An exposed helical tryptophan marked the binding site on the target, a prolyl 4-hydroxylase alpha subunit Fe(2+) 2OG dioxygenase domain-containing protein from leotiomyceta. All structures and effects on binding were computed, not measured.

Target sequence: MMEDLQVTRYLEGQQYTNHYDWAANPAARNQTTNRETTFFAVLDVECASCGTRFPKISVDWGVEDERWCNLVDCAAQTELTVRAVAGSAVFWRNLHSDGTGDARTLHAGLPAVGGKKIGLNIWTRRGV

Starting 64-residue minibinder: MSEDDELYIILIKDKETGEKSKIVEEPKDAKIIYKEVPLIKLIKIMAEKKLSADEILKILLGEN

Structure prediction before any mutation:
């Protein structure tokens, strides 16, 4: 099941602090589904360092394939930081195979310093 | 926790054609994959066909 597509606009200085896209207790809200996957595409961007940071995912970007640095902040050695690049997207699964939320998917939208960011979210849902 | 629940983070760049998904970085927490696809076409297919999680993942990870 796919949610309706959501366009998100971040204006100068706006951010979205660390959060999960999955719900910890869907039953408490009478929900029978949870967000299984997140697809986030960057449609337009003016800010320079307004990507998506995953603080639970440690990375060590070597000097290998330079194409990594087109989509990730290669200076961010301790936390995966996905750059906001127009015409790019990031996809991940929010839930473990047993349907519980994956804590590794904690993420933030970094502050939109230097201008706006326009994103497109596509979420799929799974029965709980 | 079980390592059978591997987390994929798939980074997608629009239409740099001819490049297959081949860059993999495996930190202890996730498998990170860089892939180039026709992004607008992918979005259209996902929305029009209401693709499931597994269908999207198959497209992004598939070599066929």
């Amino acid at each position: 099941m796919m949610e309706d597509l959501q366009v998100t606009r971040y204006l100068e200085g706006q951010q979205y602090t660390n959060h999960y896209d999955w719900a910890a207790n869907p039953a408490a809200r009478n929900q029978t589904t949870n967000r299984e996957t997140t697809f986030f595409a960057v449609l337009d961007v003016e800010c320079a360092s307004c990507g998506t940071r995953f603080p639970k995912i440690s990375v060590d970007w070597g000097v290998e394939d330079e194409r990594w640095c087109n989509l990730v902040d290669c200076a961010a050695q301790t936390e995966l930081t996905v750059r906001a690049v127009a015409g790019s997207a990031v996809f991940w699964r929010n839930l473990h195979s047993d349907g519980t939320g994956d804590a590794r998917t904690l993420h933030a939208g970094l502050p939109a310093v230097g201008g706006k960011k326009i994103g497109l979210n596509i979420w799929t849902r799974r029965g709980v | 926790m079980s390592e059978d629940d591997e987390l994929y983070i798939i980074l997608i760049k629009d239409k740099e054609t001819g490049e297959k998904s081949k860059i993999v970085e495996e930190p202890k927490d996730a498998k990170i994959i860089y892939k180039e696809v026709p992004l607008i076409k992918l979005i259209k297919i996902m929305a029009e066909k209401k693709l499931s999680a597994d269908e999207i993942l198959k497209i992004l990870l598939g070599e066929n």

The binder's first strand formed backbone hydrogen bonds with target G87, A89 and F91. Its sheet covered the target's tryptophan, W68, while its helices met target F39 and F91. Each candidate was made from and compared with the best design so far, called the reference.

## Candidate 1

With L7H, Y34K and I56Y, the design was predicted to be a much weaker binder. The original residues had contacted target R104 and T105, W68 and L71, and F91, respectively. No reliable binding arrangement emerged, and the effects of the changes could not be separated.

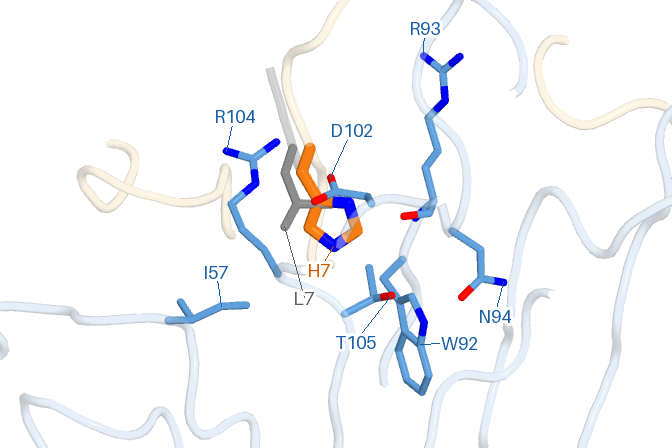
L7H near target R104 and T105, with the old side chain gray, the new one orange and target residues blue. Throughout, dashed lines are the polar contacts of just the one model drawn; only those that persist from model to model count as bonds in the text.

## Candidate 2

For P27A, predicted affinity rose. The loop proline had only grazed target I57 and S58, whereas alanine rested against target V59. Removing the ring may have let the loop settle more favorably, although contacts elsewhere were both gained and lost. This became the reference.

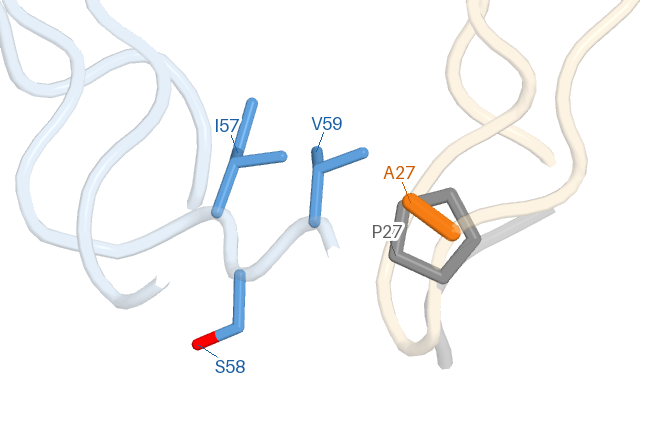
P27A beside target I57, S58 and V59.

## Candidate 3

I32L raised the computed affinity. In the third strand, isoleucine had contacted target W68; leucine also reached target W61 and L80. Branching farther from the backbone probably suited this aromatic, nonpolar patch better. The change was carried forward.

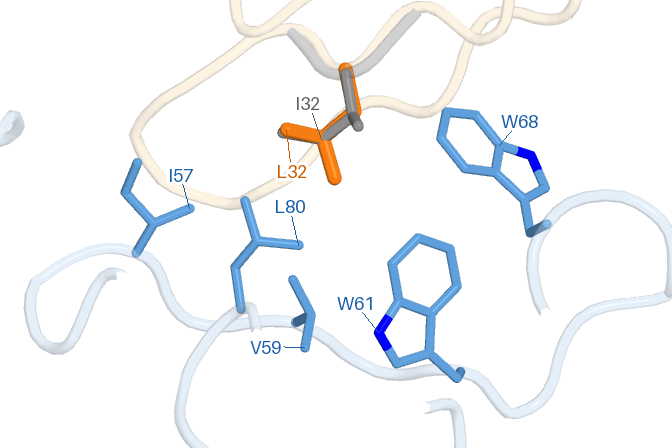
I32L among target W61, W68 and L80.

## Candidate 4

Together, E25K, I33V and M46I were predicted to make the binder stick more tightly. In the second strand, lysine kept glutamate's contact with target W68, added V59 and W61, hydrogen-bonded to the D60 backbone and formed a salt bridge with E64. Binder V33 stayed peripheral, and I46 retained target F39 and I122. Lysine's long hydrocarbon stem and positive tip offered a plausible explanation, though it was never tested alone. All three changes entered the reference.

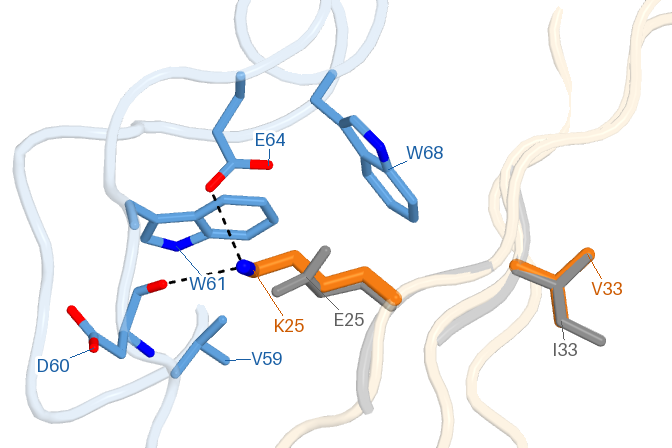
E25K and I33V with target V59, D60, W61, E64 and W68.

## Candidate 5

As a variant of the reference, L32D was a far weaker predicted binder. Leucine had nestled among target V59, W61, W68 and L80, and with aspartate the complex could not be modelled confidently. Burying a carboxylate in this nonpolar patch was probably too costly.

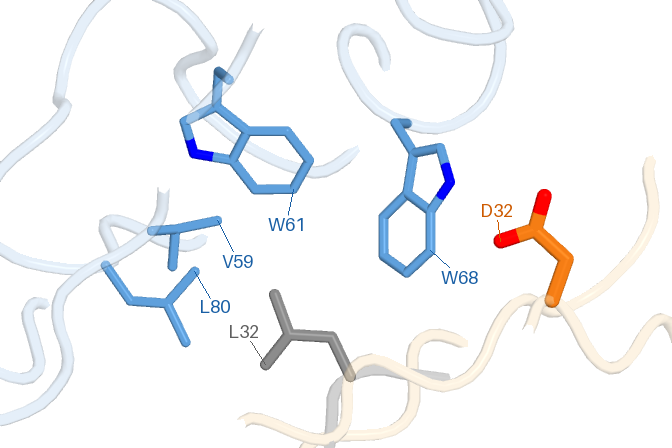
L32D, superimposed on the reference pose, with target V59, W61, W68 and L80.

## Candidate 6

For E36Q, computed affinity fell. The third-strand glutamate had only brushed target R67, and glutamine made no consistent contact. Longer-range attraction to that arginine may have been lost, but the direct contacts explained little.

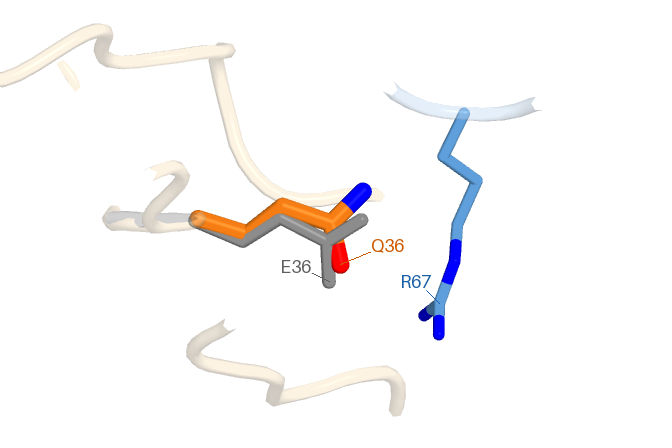
E36Q near target R67.

## Candidate 7

I12F sharply lowered predicted affinity. This first-strand position kept target F39 and A89, including the backbone hydrogen bond, and added F91. However, binder L39 lost target F39, and binder L32 lost target V59. The larger ring may have crowded an already filled interface.

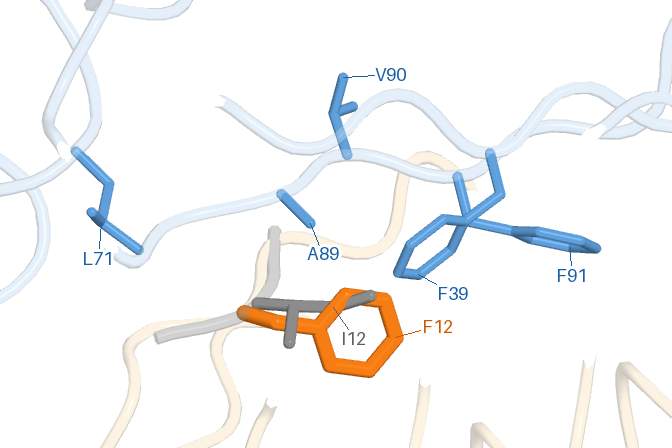
I12F beside target F39, A89 and F91.

## Candidate 8

With D4A, the binder was expected to hold about as tightly as before. Aspartate had skimmed target H96, and alanine was similarly marginal at H96 and S97, suggesting that this loop side chain contributed little. The change was not retained.

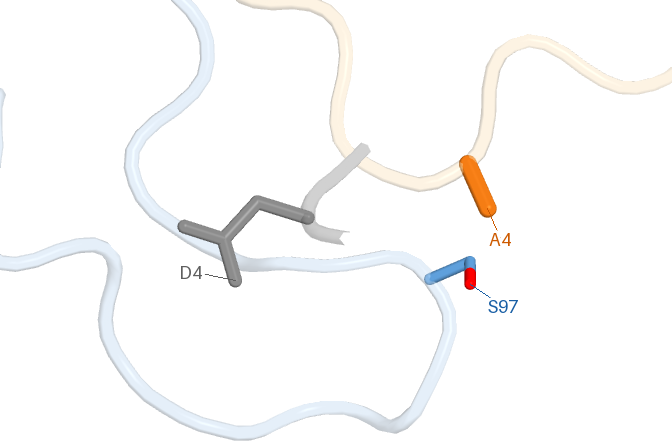
D4A near target S97, with the old binder superimposed on the new pose.

## Candidate 9

L39D gave a much weaker binder in the prediction. From the first helix, leucine had lain against target F39, G87 and S88, whereas aspartate scarcely reached G87. A short, charged side chain apparently could not replace that nonpolar cover.

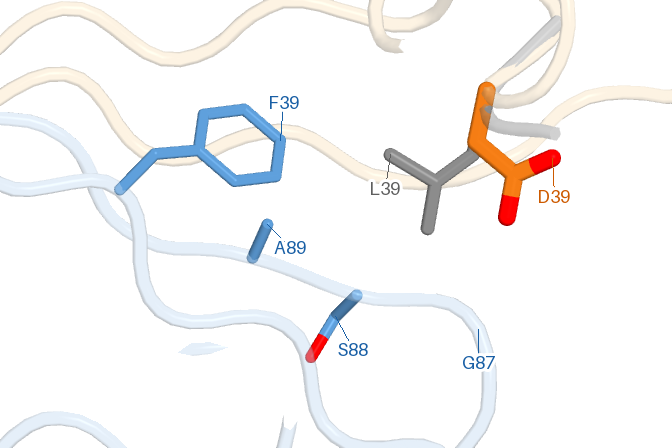
L39D near target F39, G87 and S88.

## Candidate 10

For D14Y, D29Q and Y34V combined, modelled affinity fell steeply. Binder Y14 preserved the backbone bond to target G87, and Q29 added contacts with target I57, S58 and R104. Binder V34 kept target W68 and L71 but lost R67. Losing the ring at position 34 or adding bulk at 14 may have outweighed the new loop contacts, but neither was isolated.

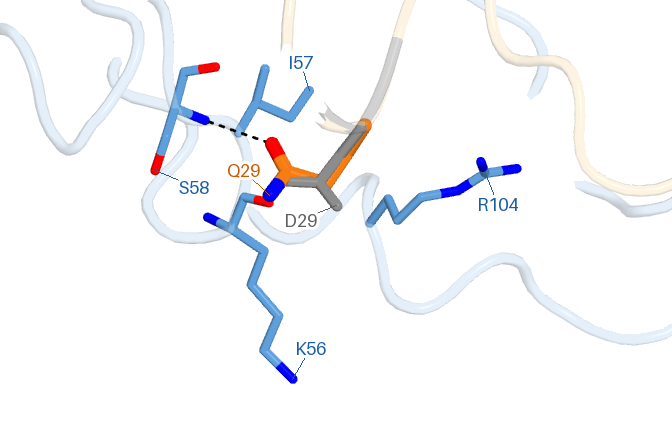
D29Q beside target I57, S58 and R104.

## Candidate 11

Y8V, Y34E and L57W together lowered the expected affinity. Binder position 8 remained marginal, E34 formed a salt bridge with target R67 while keeping W68 and L71, and binder W57 reached target R93 as well as F91. The new charge pair may not have compensated for the lost aromatic surface, though the cause remained unresolved.

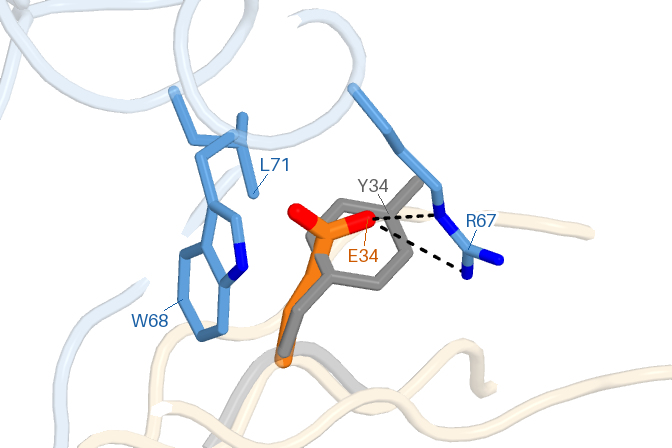
Y34E with target R67, W68 and L71.

## Candidate 12

L7I, E36Q and L57F were predicted to loosen binding. Binder I7 exchanged target T105 for I57, binder F57 added target R93, and Q36 stayed at the fringe of target R67. E36Q had been unfavorable alone and might have accounted for the decline.

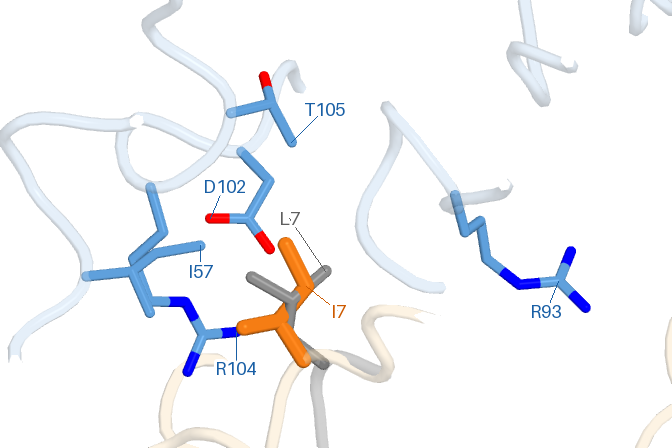
L7I near target I57, R104 and T105.

## Candidate 13

L39I was computed to be about as effective a binder as the reference. Isoleucine kept target S88 but lost F39 and G87. Set beside L39D, this suggested that nonpolar character mattered more than those particular contacts. Leucine was kept.

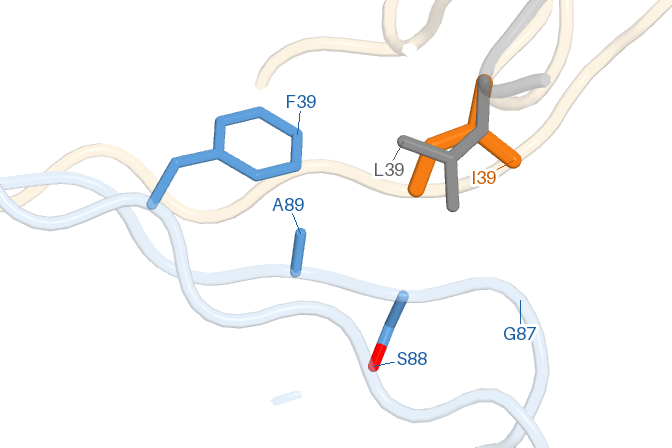
L39I near target F39, G87 and S88.

## Candidate 14

For L60N, predicted affinity dropped. The second-helix leucine had leaned on target F91, which asparagine hardly reached. A small polar amide was probably a poorer partner for the phenyl ring.

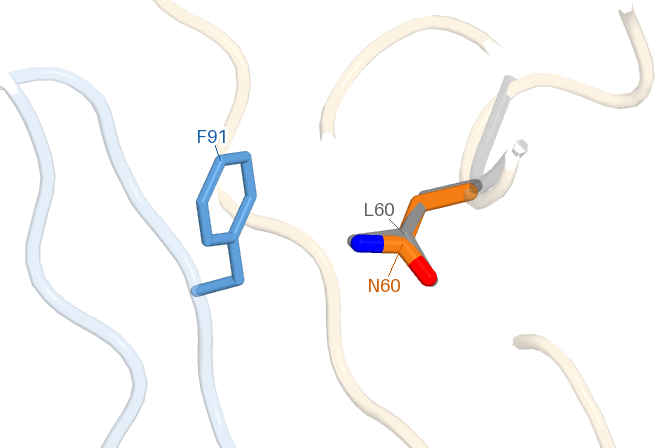
L60N beside target F91.

## Candidate 15

K28E left modelled affinity essentially unchanged. Either residue made only glancing contact with target S58, consistent with a loop position indifferent to charge reversal. The reference stood.

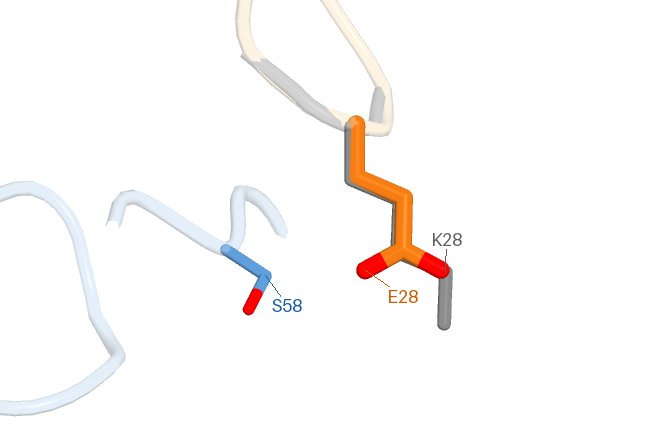
K28E near target S58.

## Candidate 16

With L11I, the binder was predicted to stick much as before. This first-strand position kept target V82 and gained L71, but lost W68, V72 and V90. The nonpolar surface seemed to accept either isomer, and the change was not adopted.

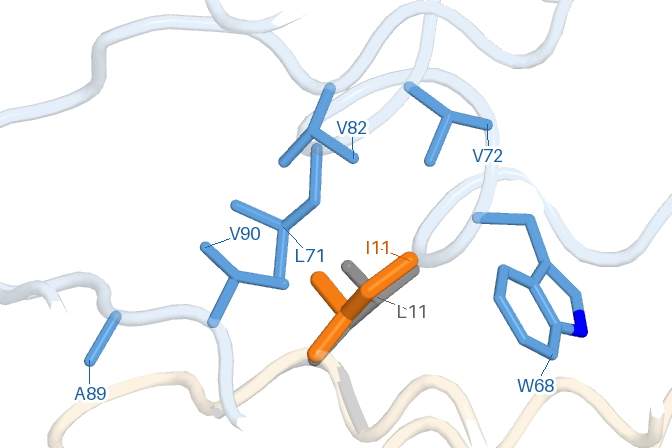
L11I among target W68, L71, V72, V82 and V90.

## Candidate 17

V33I, A53H and L60M yielded a weaker predicted binder. Binder position 33 stayed peripheral, while H53 extended from target E36 to T37, F91 and R93. Binder M60 lost target F91, and binder D54 lost its salt bridge to target R93. Either loss could have contributed.

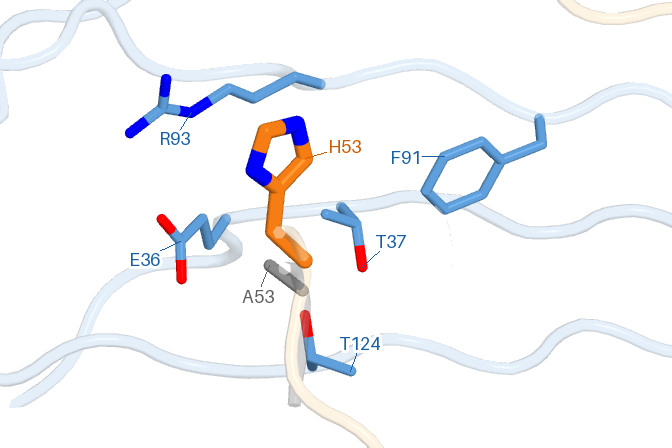
A53H with target E36, T37, F91 and R93.

## Candidate 18

For D29E, computed affinity stayed about level. Glutamate kept the backbone hydrogen bond to target R104, lay against I57 and R104, and bonded to the S58 backbone. These additions brought no evident benefit, perhaps because ordering a longer side chain offset them. The change was not retained.

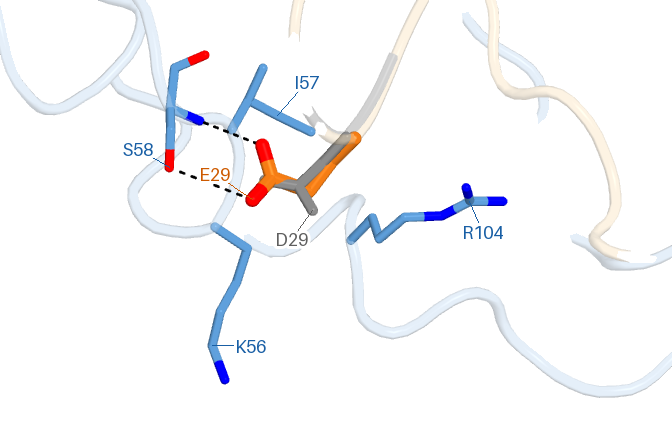
D29E beside target I57, S58 and R104.

## Final design and target preferences

The best design was candidate 4, carrying E25K, P27A, I32L, I33V and M46I, and it was predicted to bind far better than the start.

Final sequence: MSEDDELYIILIKDKETGEKSKIVKEAKDAKLVYKEVPLIKLIKIIAEKKLSADEILKILLGEN

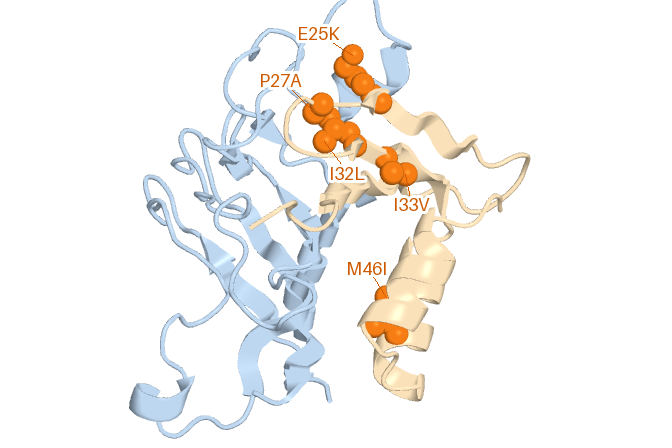
The final complex, with the target pale blue, the binder pale orange and side chains differing from the start as orange spheres.

The predictions favored a binder strand paired with target G87, A89 and F91, with aliphatic side chains at binder positions 9 to 12. Around target V59, W61 and W68, they favored leucine at binder position 32 and alanine at 27. Lysine at 25, facing target E64, and tyrosine at 34 were supported only by combined changes. On the binder's helices, position 39 accepted leucine or isoleucine, and leucine was the best residue tried at 60, against target F91.

The predictions disfavored aspartate at binder positions 32 and 39, phenylalanine at 12, asparagine at 60 and replacement of the glutamate at 36 with glutamine. Binder loop positions 4, 28 and 29 tolerated the single changes tried. Overall, well-fitted nonpolar side chains were a better guide to predicted affinity than added contacts alone.